# Fitting a minibinder to a Nitrosomonas rhamnosyltransferase

How can one small protein satisfy both a strand's backbone hydrogen bonds and a neighbouring patch of aromatic and charged side chains? That was the problem posed by this site on a rhamnosyltransferase from Nitrosomonas.

The target sequence: MHEISASVFINSRREEKPKVRYSKPGHLSPTYARPICLFCSFDEKSVIRKNVYYYLSELKLAGFDIIFISSSEMILDTELKEFSKLYIRIIIRENRGYDFYGWKVGLQEYPQYHLHRALLLANDSVLGPFQY

The starting binder, 85 residues long: MKFPKVVIIYFIGFFLLDGGDSSEEPLEFVLEIKSDDDLDKMLDEADEVQKEVKEKIENGEFEDITKKTIKKFKKIFKKYSKKLN

The two are predicted to dock like this:
């Protein structure tokens, strides 16, 4: 009976600005026999720090496919040239909420997580980025 | 075929201002989540805890914040999972 109400809400959400600012594949293709890692990160200056490179490199070596989820405002393509060799997708999200919110966004944007062997939710800080 | 999924939550740099020594050992939770809906609800509740902790830190409330925060996460994770290590 009220399928129209549910449809209207769904359409309204699709017409609103998404929680995702943009989403782009990396250089790696998914391999569903592998576990999937959703990695949340933030940098106030929108750069990829050396320790984040290290974390993703170690995760890749451990056999994870990686979704890199960033609440940084804008990471330049020049920053991503080598970094995108480590993940299957990058998601730049609105800087709203913290890592748990970022993981929600990642699950919504990558529904194929169901196909992977296991799910890892990781970050470089539980409290998220500090701001002054 | 929907089986319970093993979810690992891994905090690499779980360090709070209360002087906890968590920087040498990552905080890890291994969960068997009942459903995708439960996973979504779990993340919502955990996000609220994270907001609350951030506000306490901003207000200078550091007393035992690491222990209290871990306890709140464990309570939430137990609520939505079949198993918690």
């Amino acid at each position: 009976m009220h399928e129209i109400s549910a449809s209207v809400f769904i359409n309204s959400r699709r017409e609103e600005k998404p929680k995702v600012r943009y989403s782009k594949p990396g250089h790696l293709s998914p391999t569903y026999a592998r576990p999937i890692c959703l990695f949340c990160s933030f940098d106030e200056k929108s750069v990829i720090r050396k320790n984040v490179y290290y974390y993703l490199s170690e995760l890749k070596l451990a056999g994870f496919d990686i979704i890199f989820i960033s609440s940084s405002e804008m990471i330049l393509d020049t920053e991503l040239k080598e970094f995108s060799k480590l993940y299957i997708r990058i998601i730049i999200r609105e800087n709203r909420g913290y890592d748990f919110y970022g993981w929600k966004v990642g699950l919504q944007e990558y529904p194929q997580y169901h196909l992977h062997r296991a799910l890892l939710l990781a970050n470089d800080s539980v409290l998220g980025p500090f701001q002054y | 075929m929907k089986f319970p999924k093993v979810v690992i939550i891994y905090f690499i740099g779980f360090f709070l201002l209360d002087g906890g020594d968590s920087s040498e050992e990552p905080l890890e939770f291994v969960l068997e989540i009942k459903s995708d809906d439960d996973l979504d609800k779990m993340l919502d509740e955990a996000d609220e805890v994270q907001k609350e902790v951030k506000e306490k830190i901003e207000n200078g409330e550091f007393e035992d914040i690491t222990k209290k925060t871990i306890k709140k996460f464990k309570k939430i994770f137990k609520k939505y999972s079949k198993k918690l290590n």

Every structure and binding outcome here was predicted by a computer model, and none was measured.

At the start, the binder's first strand paired with target Leu119 and Leu121, while its second helix lay across target Tyr98, Phe100, Trp103 and Lys104. Each mutant was made from, and compared with, the best design so far, called the working design.

## A46E and F73G

The first mutant changed binder Ala46, in the second helix, and Phe73, in the third. Both touched target Phe100, and Phe73 also reached Val126. Predicted affinity decreased sharply, and no reliable pose emerged. A charge beside the target's ring or the loss of an aromatic partner could each have been responsible.

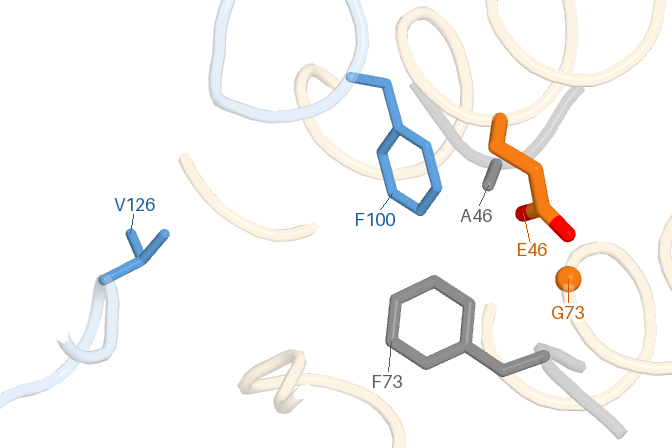
A46E and F73G near target Phe100 and Val126, with old side chains gray, new ones orange and target residues blue. In every panel, a dashed line is a polar contact in that particular model; only those that persist from model to model count as bonds in the text.

## V6I and F14Y

Binder Val6, in the strand, paired with target Leu119, while Phe14, in the first helix, rested on target Val126. This mutant scored about level with the working design and was set aside. Ile6 kept the pairing, as expected for a backbone interaction, and Tyr14 only grazed Val126.

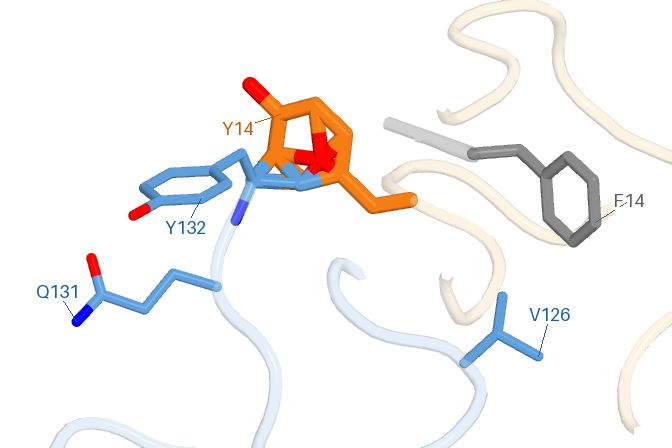
F14Y with target Val126, Gln131 and Tyr132.

## Y10K and F11V

Further along, binder Tyr10 paired with target Leu121, and loop residue Phe11 touched target Phe100, Trp103 and Val126. Predicted affinity hardly moved, and neither edit was kept. Lys10 preserved the pairing, but Val11 had no lasting contact. A new contact between binder Leu17 and target Phe130 may have offset the loss.

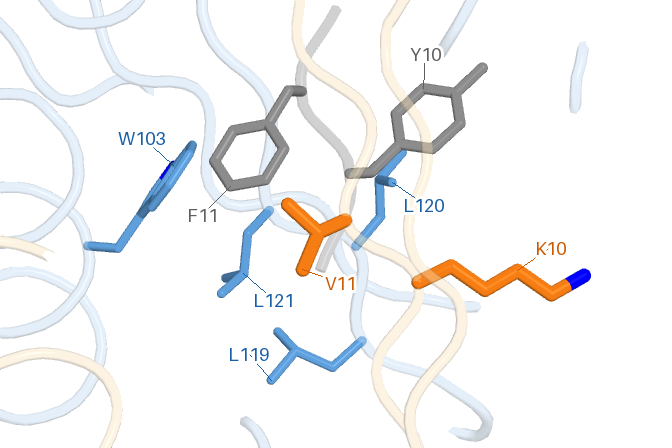
Y10K and F11V, overlaid near target Trp103, Leu119, Leu120 and Leu121.

## L43W

Binder Leu43, in the second helix, sat against target Trp103 and Lys104. With tryptophan there, the mutant was predicted to bind far worse and could not be placed with confidence. The bulky indole probably needed more room than this spot offered.

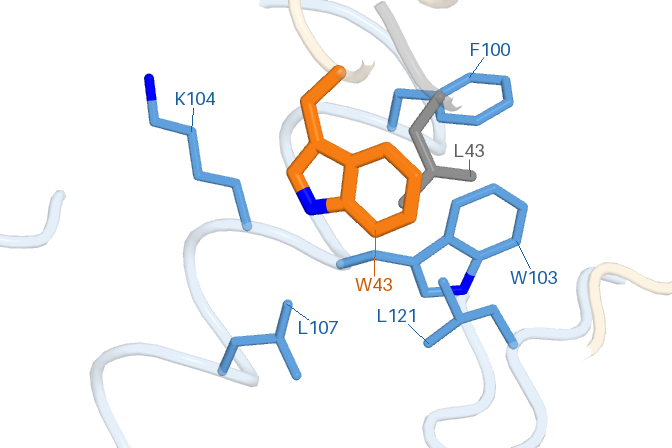
L43W among target Phe100, Trp103, Lys104, Leu107 and Leu121.

## Q50I and I57V

On the same helix, binder Gln50 touched target Tyr98, Phe100, Val126 and Leu127 and hydrogen-bonded to the backbone of Asp99 and Val126. Binder Ile57 just brushed Leu127. The calculation was indifferent to the pair, so the working design stood. Ile50 lost the hydrogen bonds but kept most of the packing. Val57 reached target Phe130, and binder Asp47 bonded to the backbone of Phe100, perhaps in compensation.

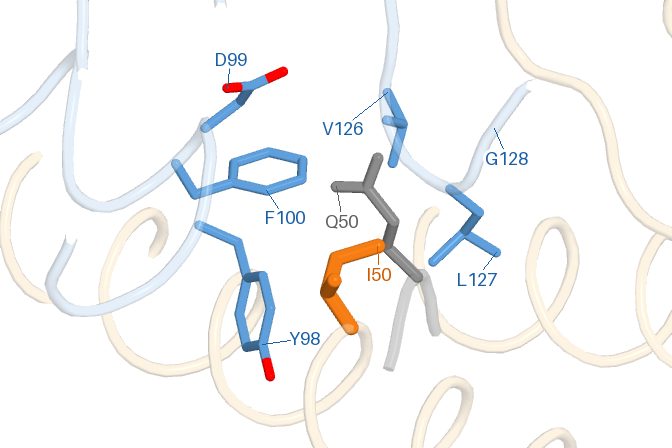
Q50I with target Tyr98, Asp99, Phe100, Val126 and Leu127.

## L39V and Q50F

Here binder Gln50, with its mixed polar and nonpolar contacts, became phenylalanine, and Leu39, which leaned on target Leu107 from the same helix, became valine. The mutant scored below the working design. Phe50 packed without hydrogen bonds, Val39 scarcely reached Leu107, and binder Asp40 lost its salt bridge to target Lys104. Either edit could have caused the decline.

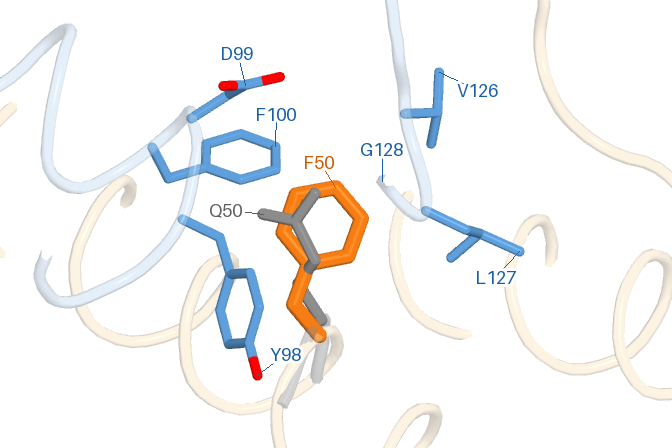
Q50F with target Tyr98, Asp99, Phe100, Val126 and Leu127.

## K54M

Binder Lys54 lay against target Tyr98, one helical turn beyond Gln50. With methionine in its place, predicted affinity increased, and this became the working design. Met54 kept Tyr98 and added target Phe130, while Gln50 gained a hydrogen bond to the backbone of target Phe100. A flexible, uncharged chain probably suited these aromatic neighbours better than one ending in a charge.

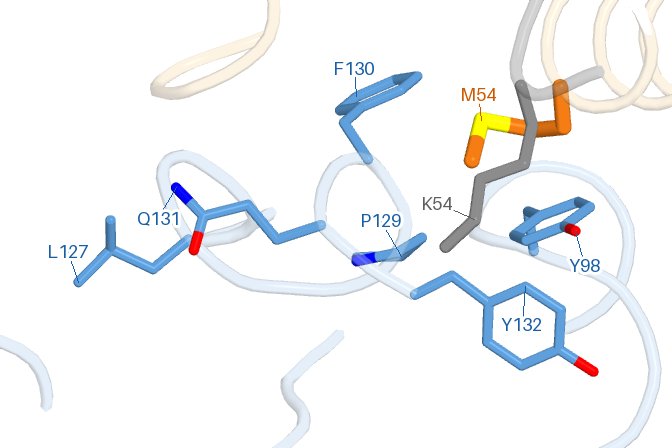
K54M with target Tyr98, Leu127, Pro129 and Phe130.

## A46I

This edit enlarged binder Ala46, whose methyl group met target Phe100. The calculation strongly disfavored it. Ile46 still touched the ring, but binder Leu43 lost its own contact there, and binder Ile9 and Ile12 lost contacts with target Leu121 and Asn123, respectively. The branched side chain may have acted as a wedge.

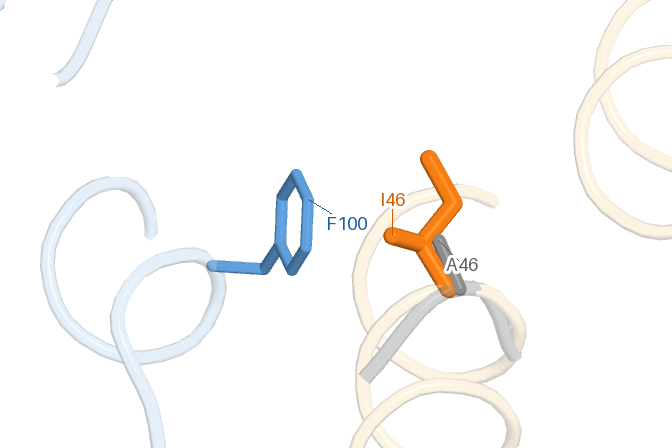
A46I beside target Phe100.

## L43V and F77N

In the working design, binder Leu43 touched target Phe100 and Lys104, and Phe77, in the third helix, also met Phe100. Predicted affinity decreased steeply, leaving no trustworthy pose. Both edits removed nonpolar surface around the same target ring, a plausible cause, although their shares could not be separated.

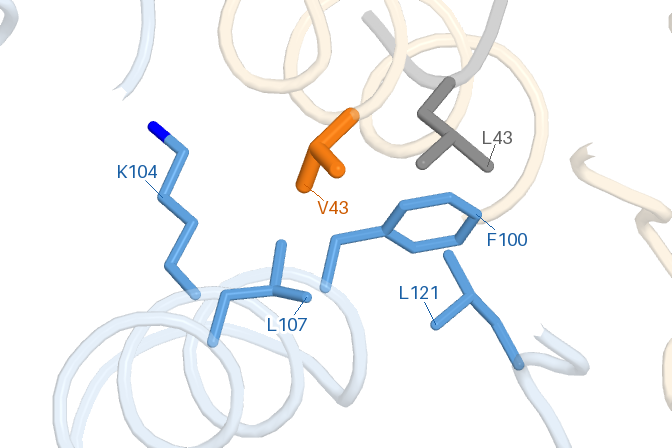
L43V among target Phe100, Lys104, Leu107 and Leu121.

## D44S and F77V

Binder Asp44, in the second helix, formed a salt bridge with target Lys104, while Phe77 bordered target Phe100. This mutant scored far below the working design. Ser44 offered Lys104 only a hydrogen bond, Val77 made no steady contact, and binder Asp36 let go of target His114. Lost charge pairing, lost aromatic packing or both could explain it.

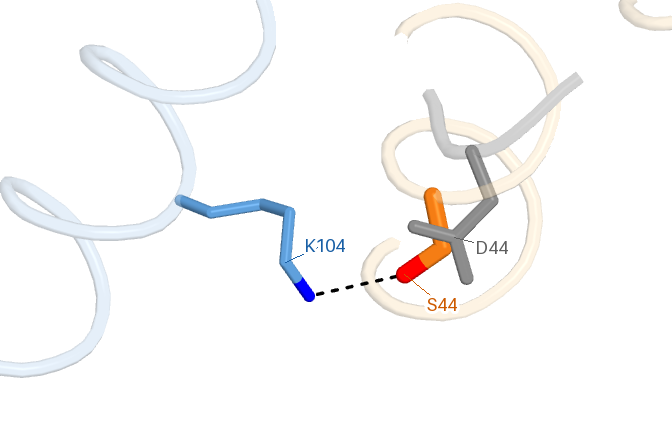
D44S beside target Lys104.

## L16I

Binder Leu16, in the first helix, touched target Val126. Its isomer was predicted to bind about equally well and was not carried forward. Ile16 had no persistent contact, suggesting that this position contributed little. Binder Met54 also lost target Phe130, so that contact seemed dispensable too.

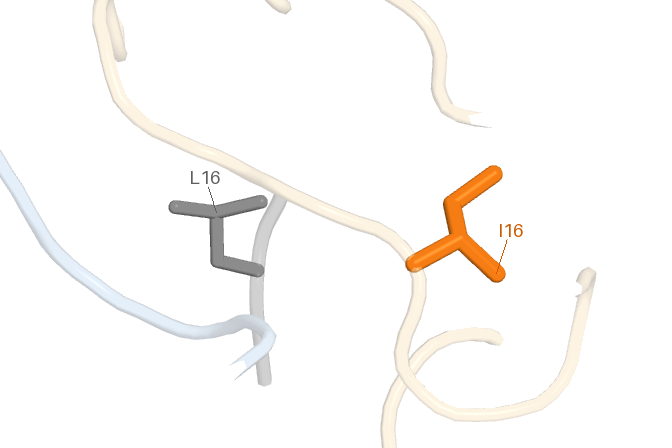
L16I, with the two binders overlaid.

## A46S and Q50E

Binder Ala46 and Gln50 both touched target Phe100, and Gln50 also met Tyr98 and bonded to the backbone of Asp99 and Phe100. The calculation favored this pair, and both edits joined K54M in the working design. Ser46 and Glu50 kept the same contacts, with Glu50 now near the like charge of Asp99, so the contacts alone did not explain the gain. Possibly a carboxylate accepted backbone hydrogen bonds better while serine stayed small enough to fit.

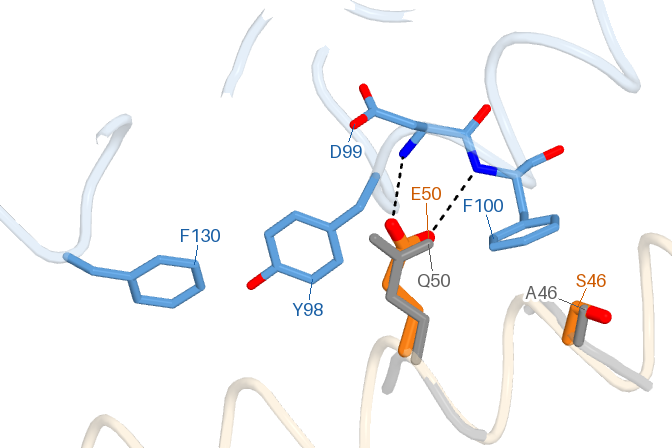
A46S and Q50E with target Tyr98, Asp99, Phe100 and Phe130.

## F3P and E50P

Prolines replaced binder Phe3, a loop residue resting on target Tyr113, and Glu50, which held the backbone of target Asp99 and Phe100. The mutant was predicted to bind much worse, and its placement was uncertain. Proline lacks the amide hydrogen that a helix needs, making position 50 a natural suspect, though the loss of Phe3 may also have mattered.

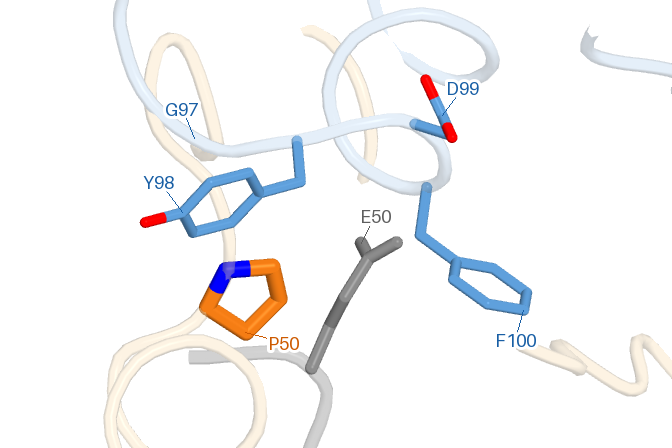
E50P, overlaid near target Gly97, Tyr98, Asp99 and Phe100.

## E50F and E58V

This mutant removed two acids from the binder's second helix: the hydrogen-bonding Glu50, and Glu58, which only skimmed target Tyr98. Predicted affinity decreased greatly. Phe50 lay against target Tyr98, Phe100 and Leu127 without hydrogen bonds, and Val58 found no stable partner. Since isoleucine had been tolerated at position 50, the ring's bulk may have mattered alongside the lost bonds, but neither edit was isolated.

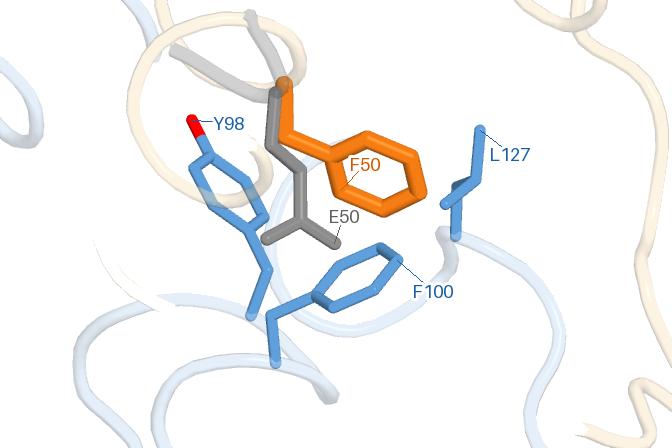
E50F, overlaid near target Tyr98, Phe100 and Leu127.

## I12P and F73Y

By now binder Ile12, in the loop after the strand, made only glancing contact with target Ser125 and Val126, while Phe73 still met target Phe100. The mutant scored above the working design and replaced it. Pro12 had no steady contact and Tyr73 stayed on Phe100, so no new contact accounted for the gain. Proline may have stiffened the loop, or the added hydroxyl may have helped.

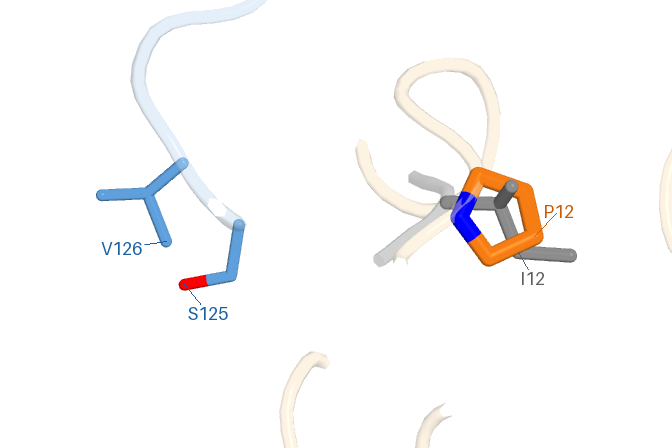
I12P near target Ser125 and Val126.

## K5L and D40F

In this working design, binder Lys5 paired through its backbone with target Leu119, and Asp40 formed a salt bridge with target Lys104. Predicted affinity was essentially unchanged, and the edits were dropped. Leu5 touched target Tyr113 and Leu119, and Phe40 lay on Lys104, Leu107 and Gln108. The pose shifted, with binder Val6 now pairing with Leu119, so new packing may have balanced what was lost.

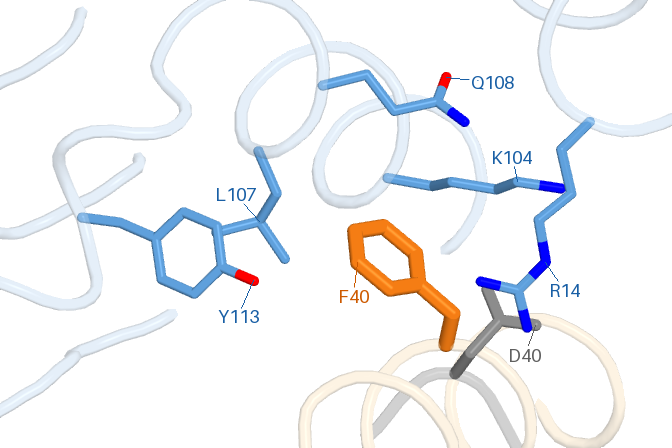
D40F with target Lys104, Leu107, Gln108 and Tyr113.

## K5L and Y10I

The same edit at binder Lys5 came with one at Tyr10, whose ring now lay against target Asp99, Phe100 and Trp103. This pair was disfavored by the calculation. The pose shifted again: Leu5 touched target Tyr113, Ala118 and Leu119, while Ile10 met Leu120 and paired with Leu121. Losing the ring's contacts was a plausible cost. Lysine had been tolerated at position 10, but before the tyrosine held those contacts.

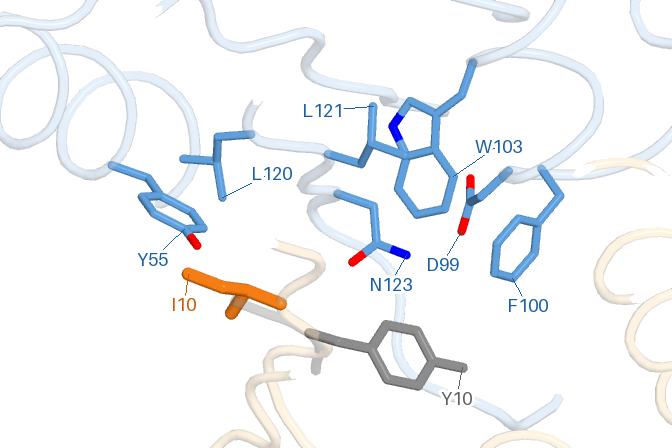
Y10I with target Asp99, Phe100, Trp103, Leu120 and Leu121.

## K5L and D36K

Next, K5L accompanied a charge reversal at binder Asp36, which hydrogen-bonded to target Tyr113 from the second helix. The mutant scored on a par with the working design, which stayed in place. Leu5 paired with the backbone of target Arg117 and Leu119, Lys36 hardly reached Tyr113, and binder Asp40 lost its salt bridge. The extra strand pairing may have made up the difference.

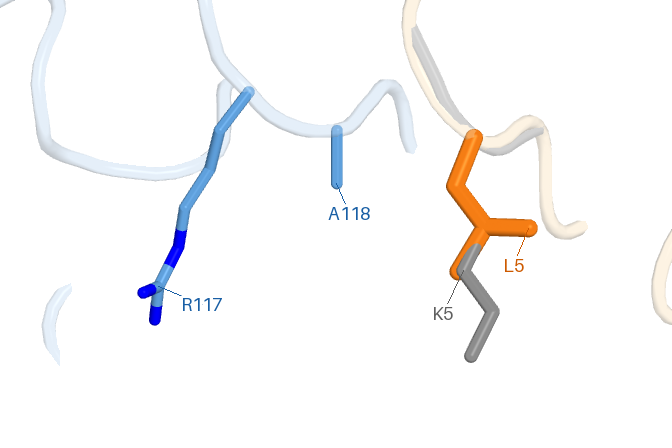
K5L beside target Arg117 and Ala118.

## L43E

Binder Leu43, now nestled against target Trp103, Lys104 and Leu107, became glutamate. The mutant was predicted to bind far worse. Glu43 did form a salt bridge with Lys104, but in a different pose, against target Phe100 and Tyr101. That pairing probably could not repay the cost of putting a charge in a largely nonpolar spot.

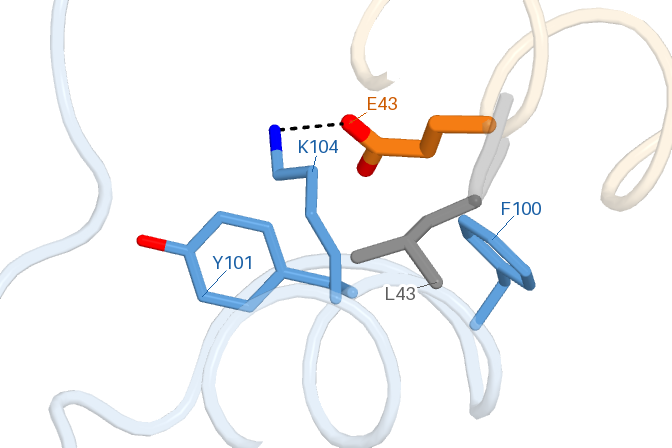
L43E, overlaid near target Phe100, Tyr101 and Lys104.

## The design and its interface

The best design carried I12P, A46S, Q50E, K54M and F73Y, and was predicted to bind far better than the start, with a confidently modelled interface.

Its sequence: MKFPKVVIIYFPGFFLLDGGDSSEEPLEFVLEIKSDDDLDKMLDESDEVEKEVMEKIENGEFEDITKKTIKKYKKIFKKYSKKLN

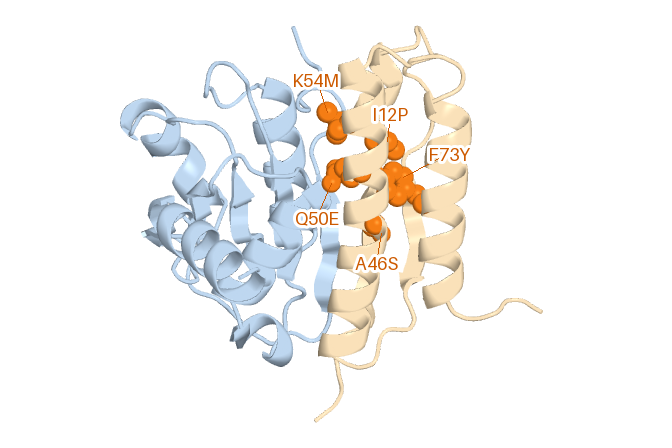
The whole complex, with the target pale blue, the binder pale orange and side chains that differ from the start as orange spheres.

So what did this target want? The predictions favored a binder strand paired with target Leu119 and Leu121. That pairing ended up one residue along from where it began, on binder Lys5, Val7 and Ile9, with Ile8 and Tyr10 against target Trp103. In that arrangement, an aromatic ring at position 10 appeared worth keeping.

They also favored a close fit around target Phe100: a small residue at binder position 46, aromatic rings at 73 and 77, and glutamate at 50 to bond with the target backbone, though much of this evidence came from paired edits. Single edits supported leucine at 43 and methionine over lysine at 54, beside target Tyr98. Of the binder's acids facing target Lys104, Asp40 seemed replaceable, while Asp44 was safer kept.

The predictions disfavored tryptophan or glutamate at 43 and isoleucine at 46, as well as combinations that put proline or phenylalanine at 50 or stripped the ring from 73 or 77. Overall, they favored side chains sized to enclose target Phe100 without crowding it.